Reading a Greasy Groove with a Charged Edge: Mutations in a Minibinder Against a DUF1858 Protein

How does a small protein hold on to a surface that is greasy in the middle and polar at the rim? The target is a DUF1858 domain-containing protein from Rhodobacterales, and the binder is a minibinder of 82 residues.

Target sequence: MLLIDKNILVSKVLLDHPQTVSVFLKYEMLCVGCLVAPFHTIEDACLEHDLDEIAFRSDLTAAILTKPDSG

Starting binder sequence: SIYELAKERISRPEVMLVMMMSEDGKYIFVLMKKDDNRYIFAAIERENLPPENVYVEDLEVSEDDLAEVLEEKIREYLKRVQ

The target offers helix residues such as L14, L15, P18, V21 and L25, then a loop with L30, C31, V32 and L35, and nearby P38 and F39. Around this oily ground lie polar S11, Q19, S22 and K26, and a tail running from T66 through K67, P68 and D69 to G71. A binder must bury grease against grease while still satisfying the polar groups at the edge. Every structure here is a model, and whether a mutation helps, hurts or leaves binding unchanged is a computed judgement, not a laboratory measurement.

1. Take three mutations together: R to L at position 9 in the first helix, E to D at position 14 in a loop, and L to M at position 17 in the first strand. Is this mutant predicted to strengthen or weaken binding to the target? Predicted to strengthen it, so it becomes the parent sequence. The binder's R9 barely met the target's G33, whereas L9 lies against L35. M17 keeps L17's contact with L30 and adds L14. Position 14 stays marginal. The backbones of the binder's E52 and V54 also gain hydrogen bonds with the backbone of D69. Trading a charge for an oily side chain near L35 probably suits this surface, but the three mutations arrive together and none can claim the gain.

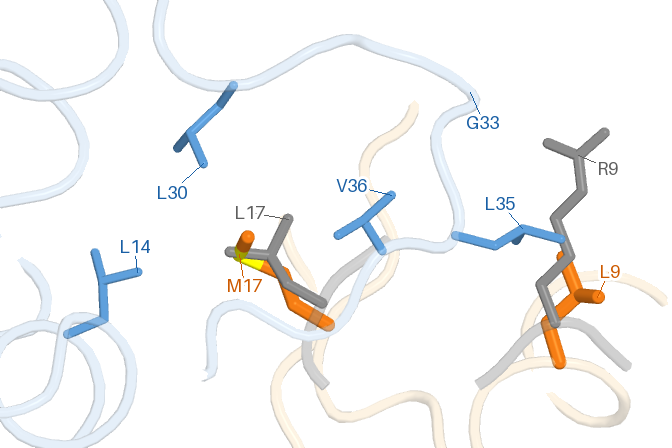
L17M and R9L beside the target's L14, L30, G33, L35 and V36, with the old side chains in gray, the new ones in orange and the target in blue. Throughout, dashed lines are the polar contacts of just the one model drawn; only those that persist from model to model count as bonds in the text.

2. Now P to D at position 50, in the loop before the last strand. Is it harmful or helpful to the complex with the target? Helpful, by prediction, and the mutation is carried forward. Yet both P50 and D50 only graze the target's S22, and some contacts elsewhere disappear, including the backbone hydrogen bond from the binder's L49 to S22. The contacts do not explain this gain.

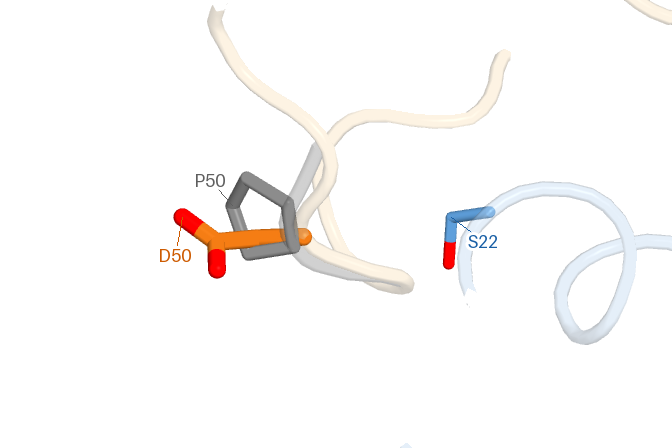
P50D beside the target's S22.

3. Next come four mutations: M to L at 21, I to V at 40, V to I at 54 and R to W at 80. Does this mutant enhance binding to the target? No, it is predicted to reduce it greatly, and the parent sequence stands. L21, in the first strand, gains V32, but V40, in the third, keeps P18 and loses L15. In its loop, I54 still meets Q19 and V21, though the backbone hydrogen bond with D69 is gone. In the second helix, R80 had a salt bridge with the target's D69, which uncharged W80 cannot make. That loss may contribute, but the mutations are not separated.

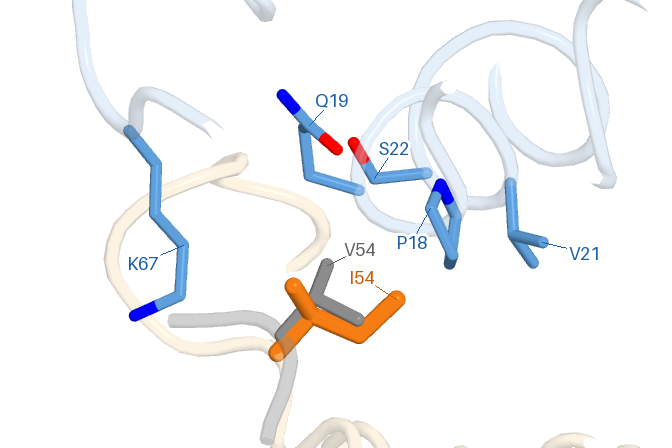
V54I beside the target's P18, Q19, V21, S22 and K67.

4. Consider M to V at position 16 alone, in the loop leading into the first strand. How would you characterise its impact on the bound state? Destabilised, according to the model, so the mutation is not kept. M16 lay against the target's S11, L15 and P38; V16 keeps S11 and P38, swaps L15 for F39, and is a smaller side chain. Less buried grease is a plausible reason. The backbone hydrogen bond between the binder's E52 and D69 is lost too.

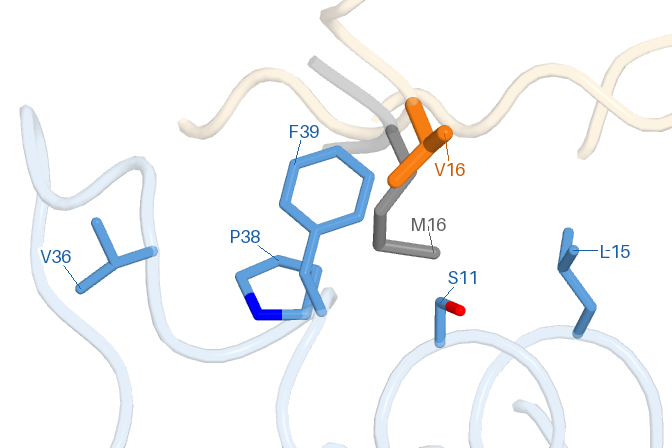
M16V beside the target's S11, L15, V36, P38 and F39.

5. What of V to F at position 54, again a single mutation? Is it predicted to strengthen or weaken binding? To weaken it severely, and V54 stays. In the parent sequence V54 nestles against the target's Q19, V21 and S22, and its backbone bonds with that of D69. With F54 the model cannot place the complex reliably, so new contacts cannot be read. Phenylalanine is just as greasy but much bulkier, so size is the likelier problem.

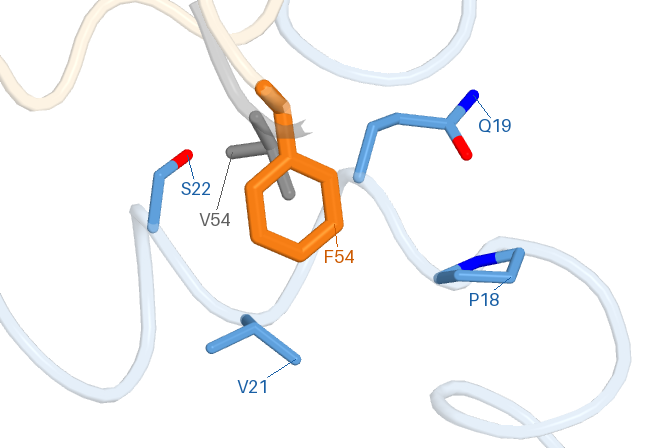
V54F beside the target's P18, Q19, V21 and S22.

6. Return to M to V at 16, this time accompanied by M to F at 20, D to N at 36 and A to M at 42. Is the set harmful or helpful? Helpful, in the prediction, and all four mutations enter the parent sequence. V16 meets the target's P38 and F39. F20, in the first strand, just grazes V32, and N36, in a loop, touches nothing steadily, as D36 did before it. M42, in the third strand, reaches P18 and V21, where A42 reached nothing. Since M16V alone was predicted to hurt, the gain presumably depends on its companions, and the longer, greasy M42 is a reasonable candidate, though never tested alone.

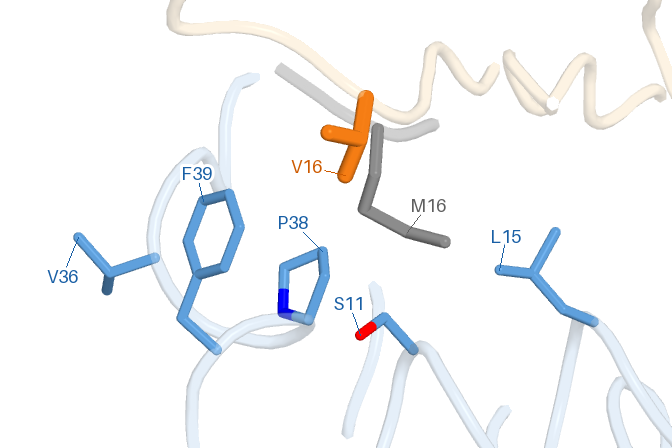
M16V beside the target's S11, L15, V36, P38 and F39.

7. Try L to I at 49, D to T at 50 and R to A at 80. Does this mutant enhance binding? No, the computed binding falls sharply, and the parent sequence is unchanged. In the loop, I49 keeps the target's L25 but trades K26 for S22, while T50 grazes S22 just as D50 did. A80 has no charge with which to hold D69, so the salt bridge goes, a likely part of the cost. The backbone hydrogen bond between E52 and D69 vanishes as well.

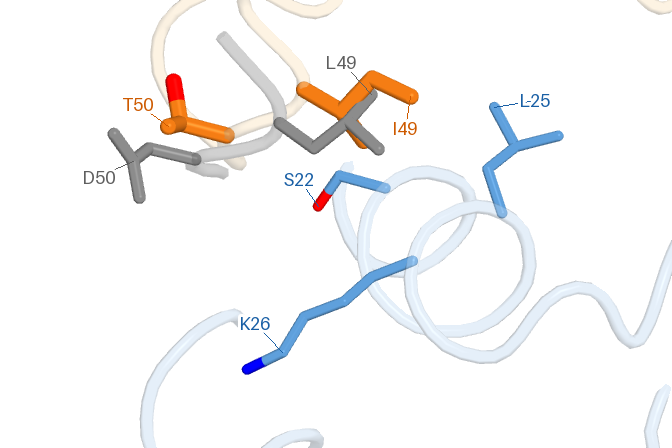
L49I and D50T beside the target's S22, L25 and K26.

8. Suppose I becomes V at 40, M becomes I at 42, L becomes K at 49 and E becomes D at 52. How is the bound state affected? It is strongly destabilised in the modelling, and nothing is carried forward. V40 only brushes the target's L15 and P18, while I42 holds P18 and V21 as M42 did. K49 loses L25 and sits by K26, where two positive charges would be expected to repel. D52 lacks the backbone bond to D69 that E52 had.

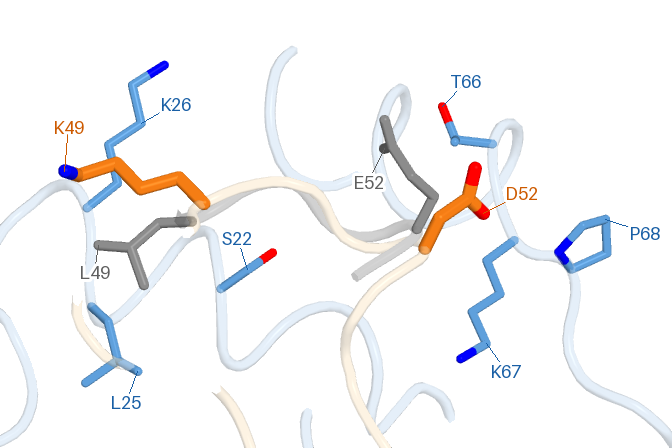
L49K and E52D beside the target's S22, L25, K26, T66, K67 and P68.

9. Back to position 54, with V to H alone. Will binding strengthen or weaken? It is predicted to weaken greatly, so V54 remains. H54 still meets the target's Q19 and S22 but loses V21 and the backbone hydrogen bond with D69, and the whole pose shifts. Histidine is larger and more polar than valine, which probably makes it a poor neighbour for V21.

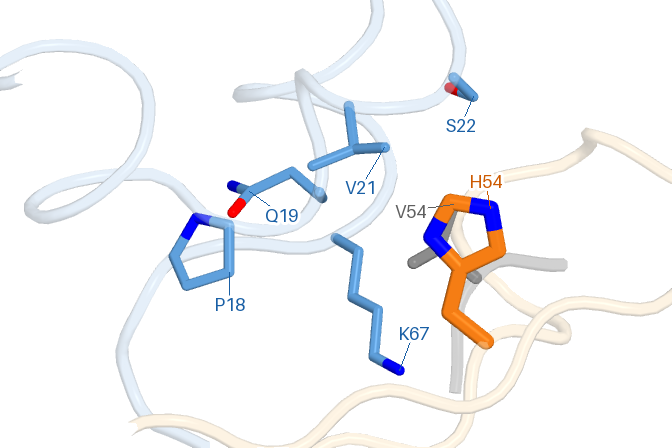
V54H beside the target's P18, Q19, V21, S22 and K67.

10. Is E to D at position 52, by itself, harmful or helpful? Harmful, on the computed ranking, and E52 is retained. The negative charge survives, but the side chain is one carbon shorter. D52 rests on the target's T66, while the backbone hydrogen bond that E52 shared with D69 is missing. Losing that bond may be what costs the mutant.

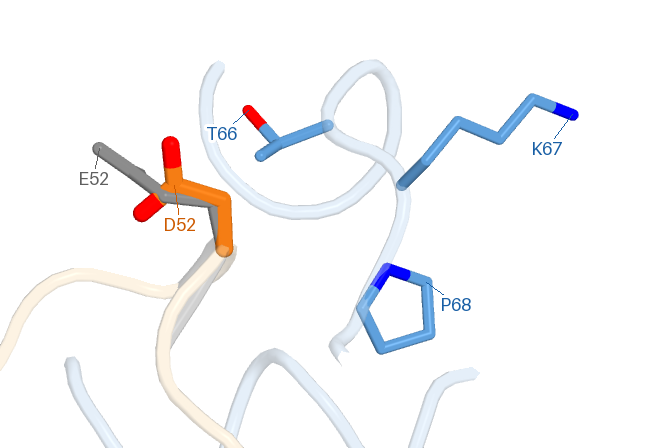
E52D beside the target's T66, K67 and P68.

11. Here are D to Y at 14, E to V at 52, N to L at 53 and Y to F at 55. Does the combination enhance binding? No, it is expected to reduce it heavily, and the parent sequence holds. None of the four new side chains keeps a steady contact with the target, and the binder adopts a different pose. Y55, in the last strand, had rested on D69, S70 and G71. F55 lacks only tyrosine's hydroxyl, but with the pose changed, its own share of the loss cannot be judged.

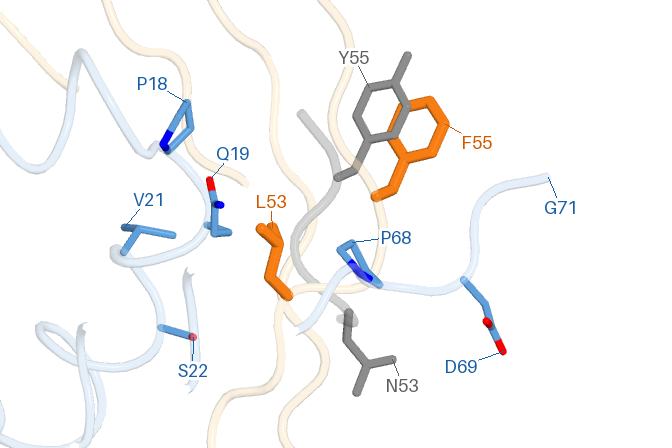
Y55F and N53L beside the target's P18, Q19, V21, S22, P68, D69 and G71.

12. What happens to the bound state with F to I at 20, V to W at 54, Y to H at 55 and R to L at 80? The model has it badly destabilised, and the mutations are dropped. There is no trustworthy placement of this complex, so its contacts say nothing. W54 is far bulkier than V54, which could well be a problem, but the other three mutations confuse the reading.

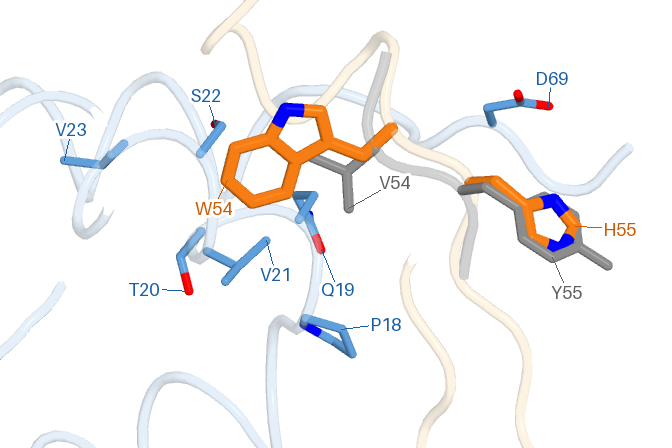
V54W and Y55H laid onto the earlier design's pose, beside the target's P18, Q19, T20, V21, S22, V23 and D69.

13. Look to the central strands: M to Y at 19, V to E at 30 and M to F at 32. Is binding predicted to strengthen or weaken? To weaken by a wide margin, leaving the parent sequence as it was. M19 spanned the target's L25, L30, C31 and V32; Y19 keeps only L30. F32 retains L14 and L15 but loses S11. E30 sits near V21, as V30 did, and a charge beside that greasy residue is probably unwelcome. The three effects cannot be separated.

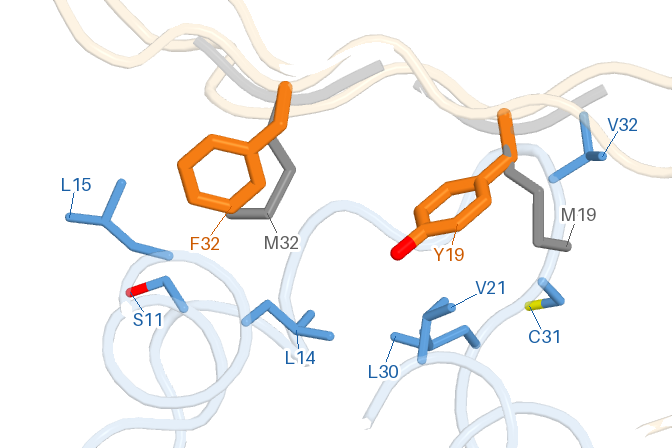
M19Y and M32F beside the target's S11, L14, L15, V21, L30, C31 and V32.

14. Are I to F at 40, N to Y at 53, Y to N at 55 and V to M at 56 harmful or helpful together? Very harmful, by prediction, and none is kept. F40 holds the target's P18 but not L15, and Y53 finds no steady partner. N55 loses D69, S70 and G71, perhaps because it is smaller and has no aromatic ring. M56, in the last strand, gains Q19 and K67 but gives up P68 and the backbone hydrogen bond with D69. The pose shifts too.

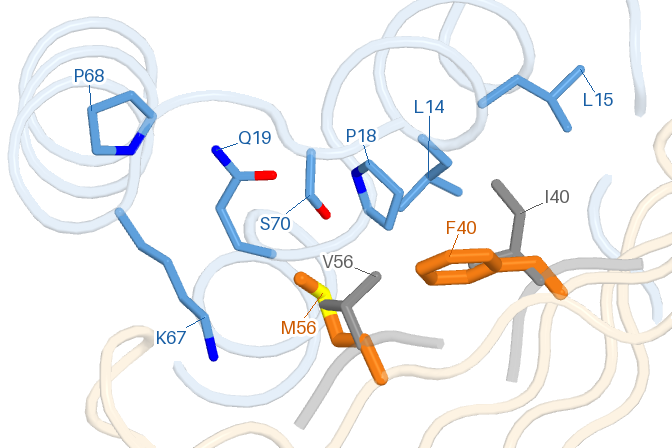
V56M and I40F beside the target's L14, L15, P18, Q19, K67, P68 and S70.

15. Does M to E at position 17 alone enhance binding? No, the predicted binding drops sharply, so M17 stays. M17 lay against the target's L30 and P38; E17 barely brushes L30 and C34. Placing a negative charge on greasy ground is the likely fault. Further away, the salt bridge between the binder's R80 and D69 also disappears.

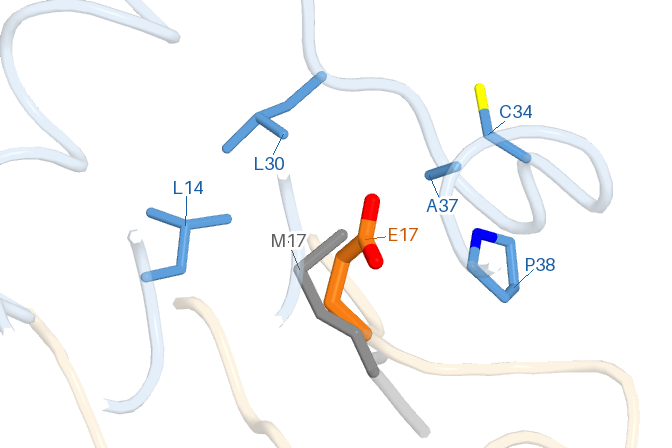
M17E beside the target's L14, L30, C34, A37 and P38.

16. Finally, I to V at 28, V to I at 56 and R to L at 80. How would you characterise their impact? The bound state is destabilised in the prediction, and the parent sequence is retained. V28, in the second strand, still meets the target's L25. I56 keeps P18 and gains Q19, but loses P68 and the backbone hydrogen bond with D69. L80 has no charge to pair with D69, which may matter, though the mutations came together.

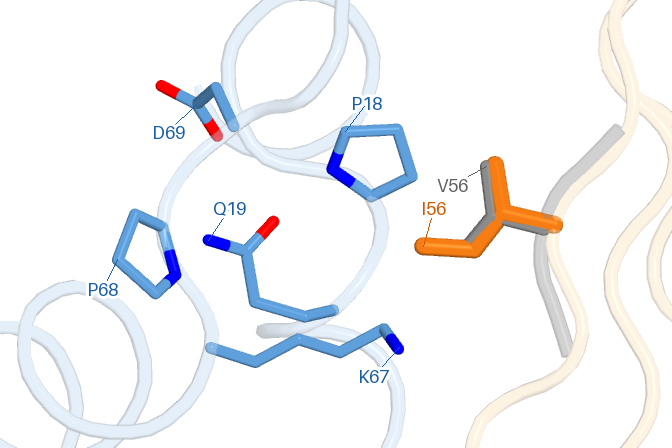
V56I beside the target's P18, Q19, K67, P68 and D69.

The best design is therefore the parent sequence reached with M16V, M20F, D36N and A42M, added to R9L, E14D, L17M and P50D. It is predicted to bind far better than the start.

Final binder sequence: SIYELAKELISRPDVVMVMFMSEDGKYIFVLMKKDNNRYIFMAIERENLDPENVYVEDLEVSEDDLAEVLEEKIREYLKRVQ

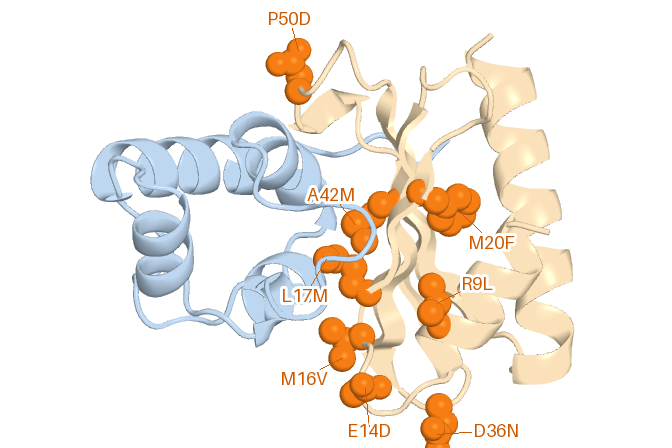
The whole final complex, with the target in pale blue, the binder in pale orange and the side chains that differ from the start as orange spheres.

So what does this target want from a binder? The predictions favor grease in the middle: M17, M19, I28, M32, I40 and M42 lie along the target's oily helices and loop. The clearest warning is at 17, where a negative charge alone does great harm. At 19, 32 and 40 every replacement fared badly, but always in company.

Position 54 favors a small, greasy valine. Phenylalanine and histidine each fail alone, and isoleucine and tryptophan fail within groups. Position 49 seems to prefer leucine, though its replacements were never isolated.

At the rim, the target's D69 deserves respect. The predictions favor E52, whose shortening to D is harmful alone, and they lean towards keeping Y55, V56 and a positive R80, all of which touch D69. The evidence for those three comes only from combined mutations. Position 16 carries a last lesson: valine looked harmful alone, yet belongs to the best design, so a mutation is best judged in the company it keeps.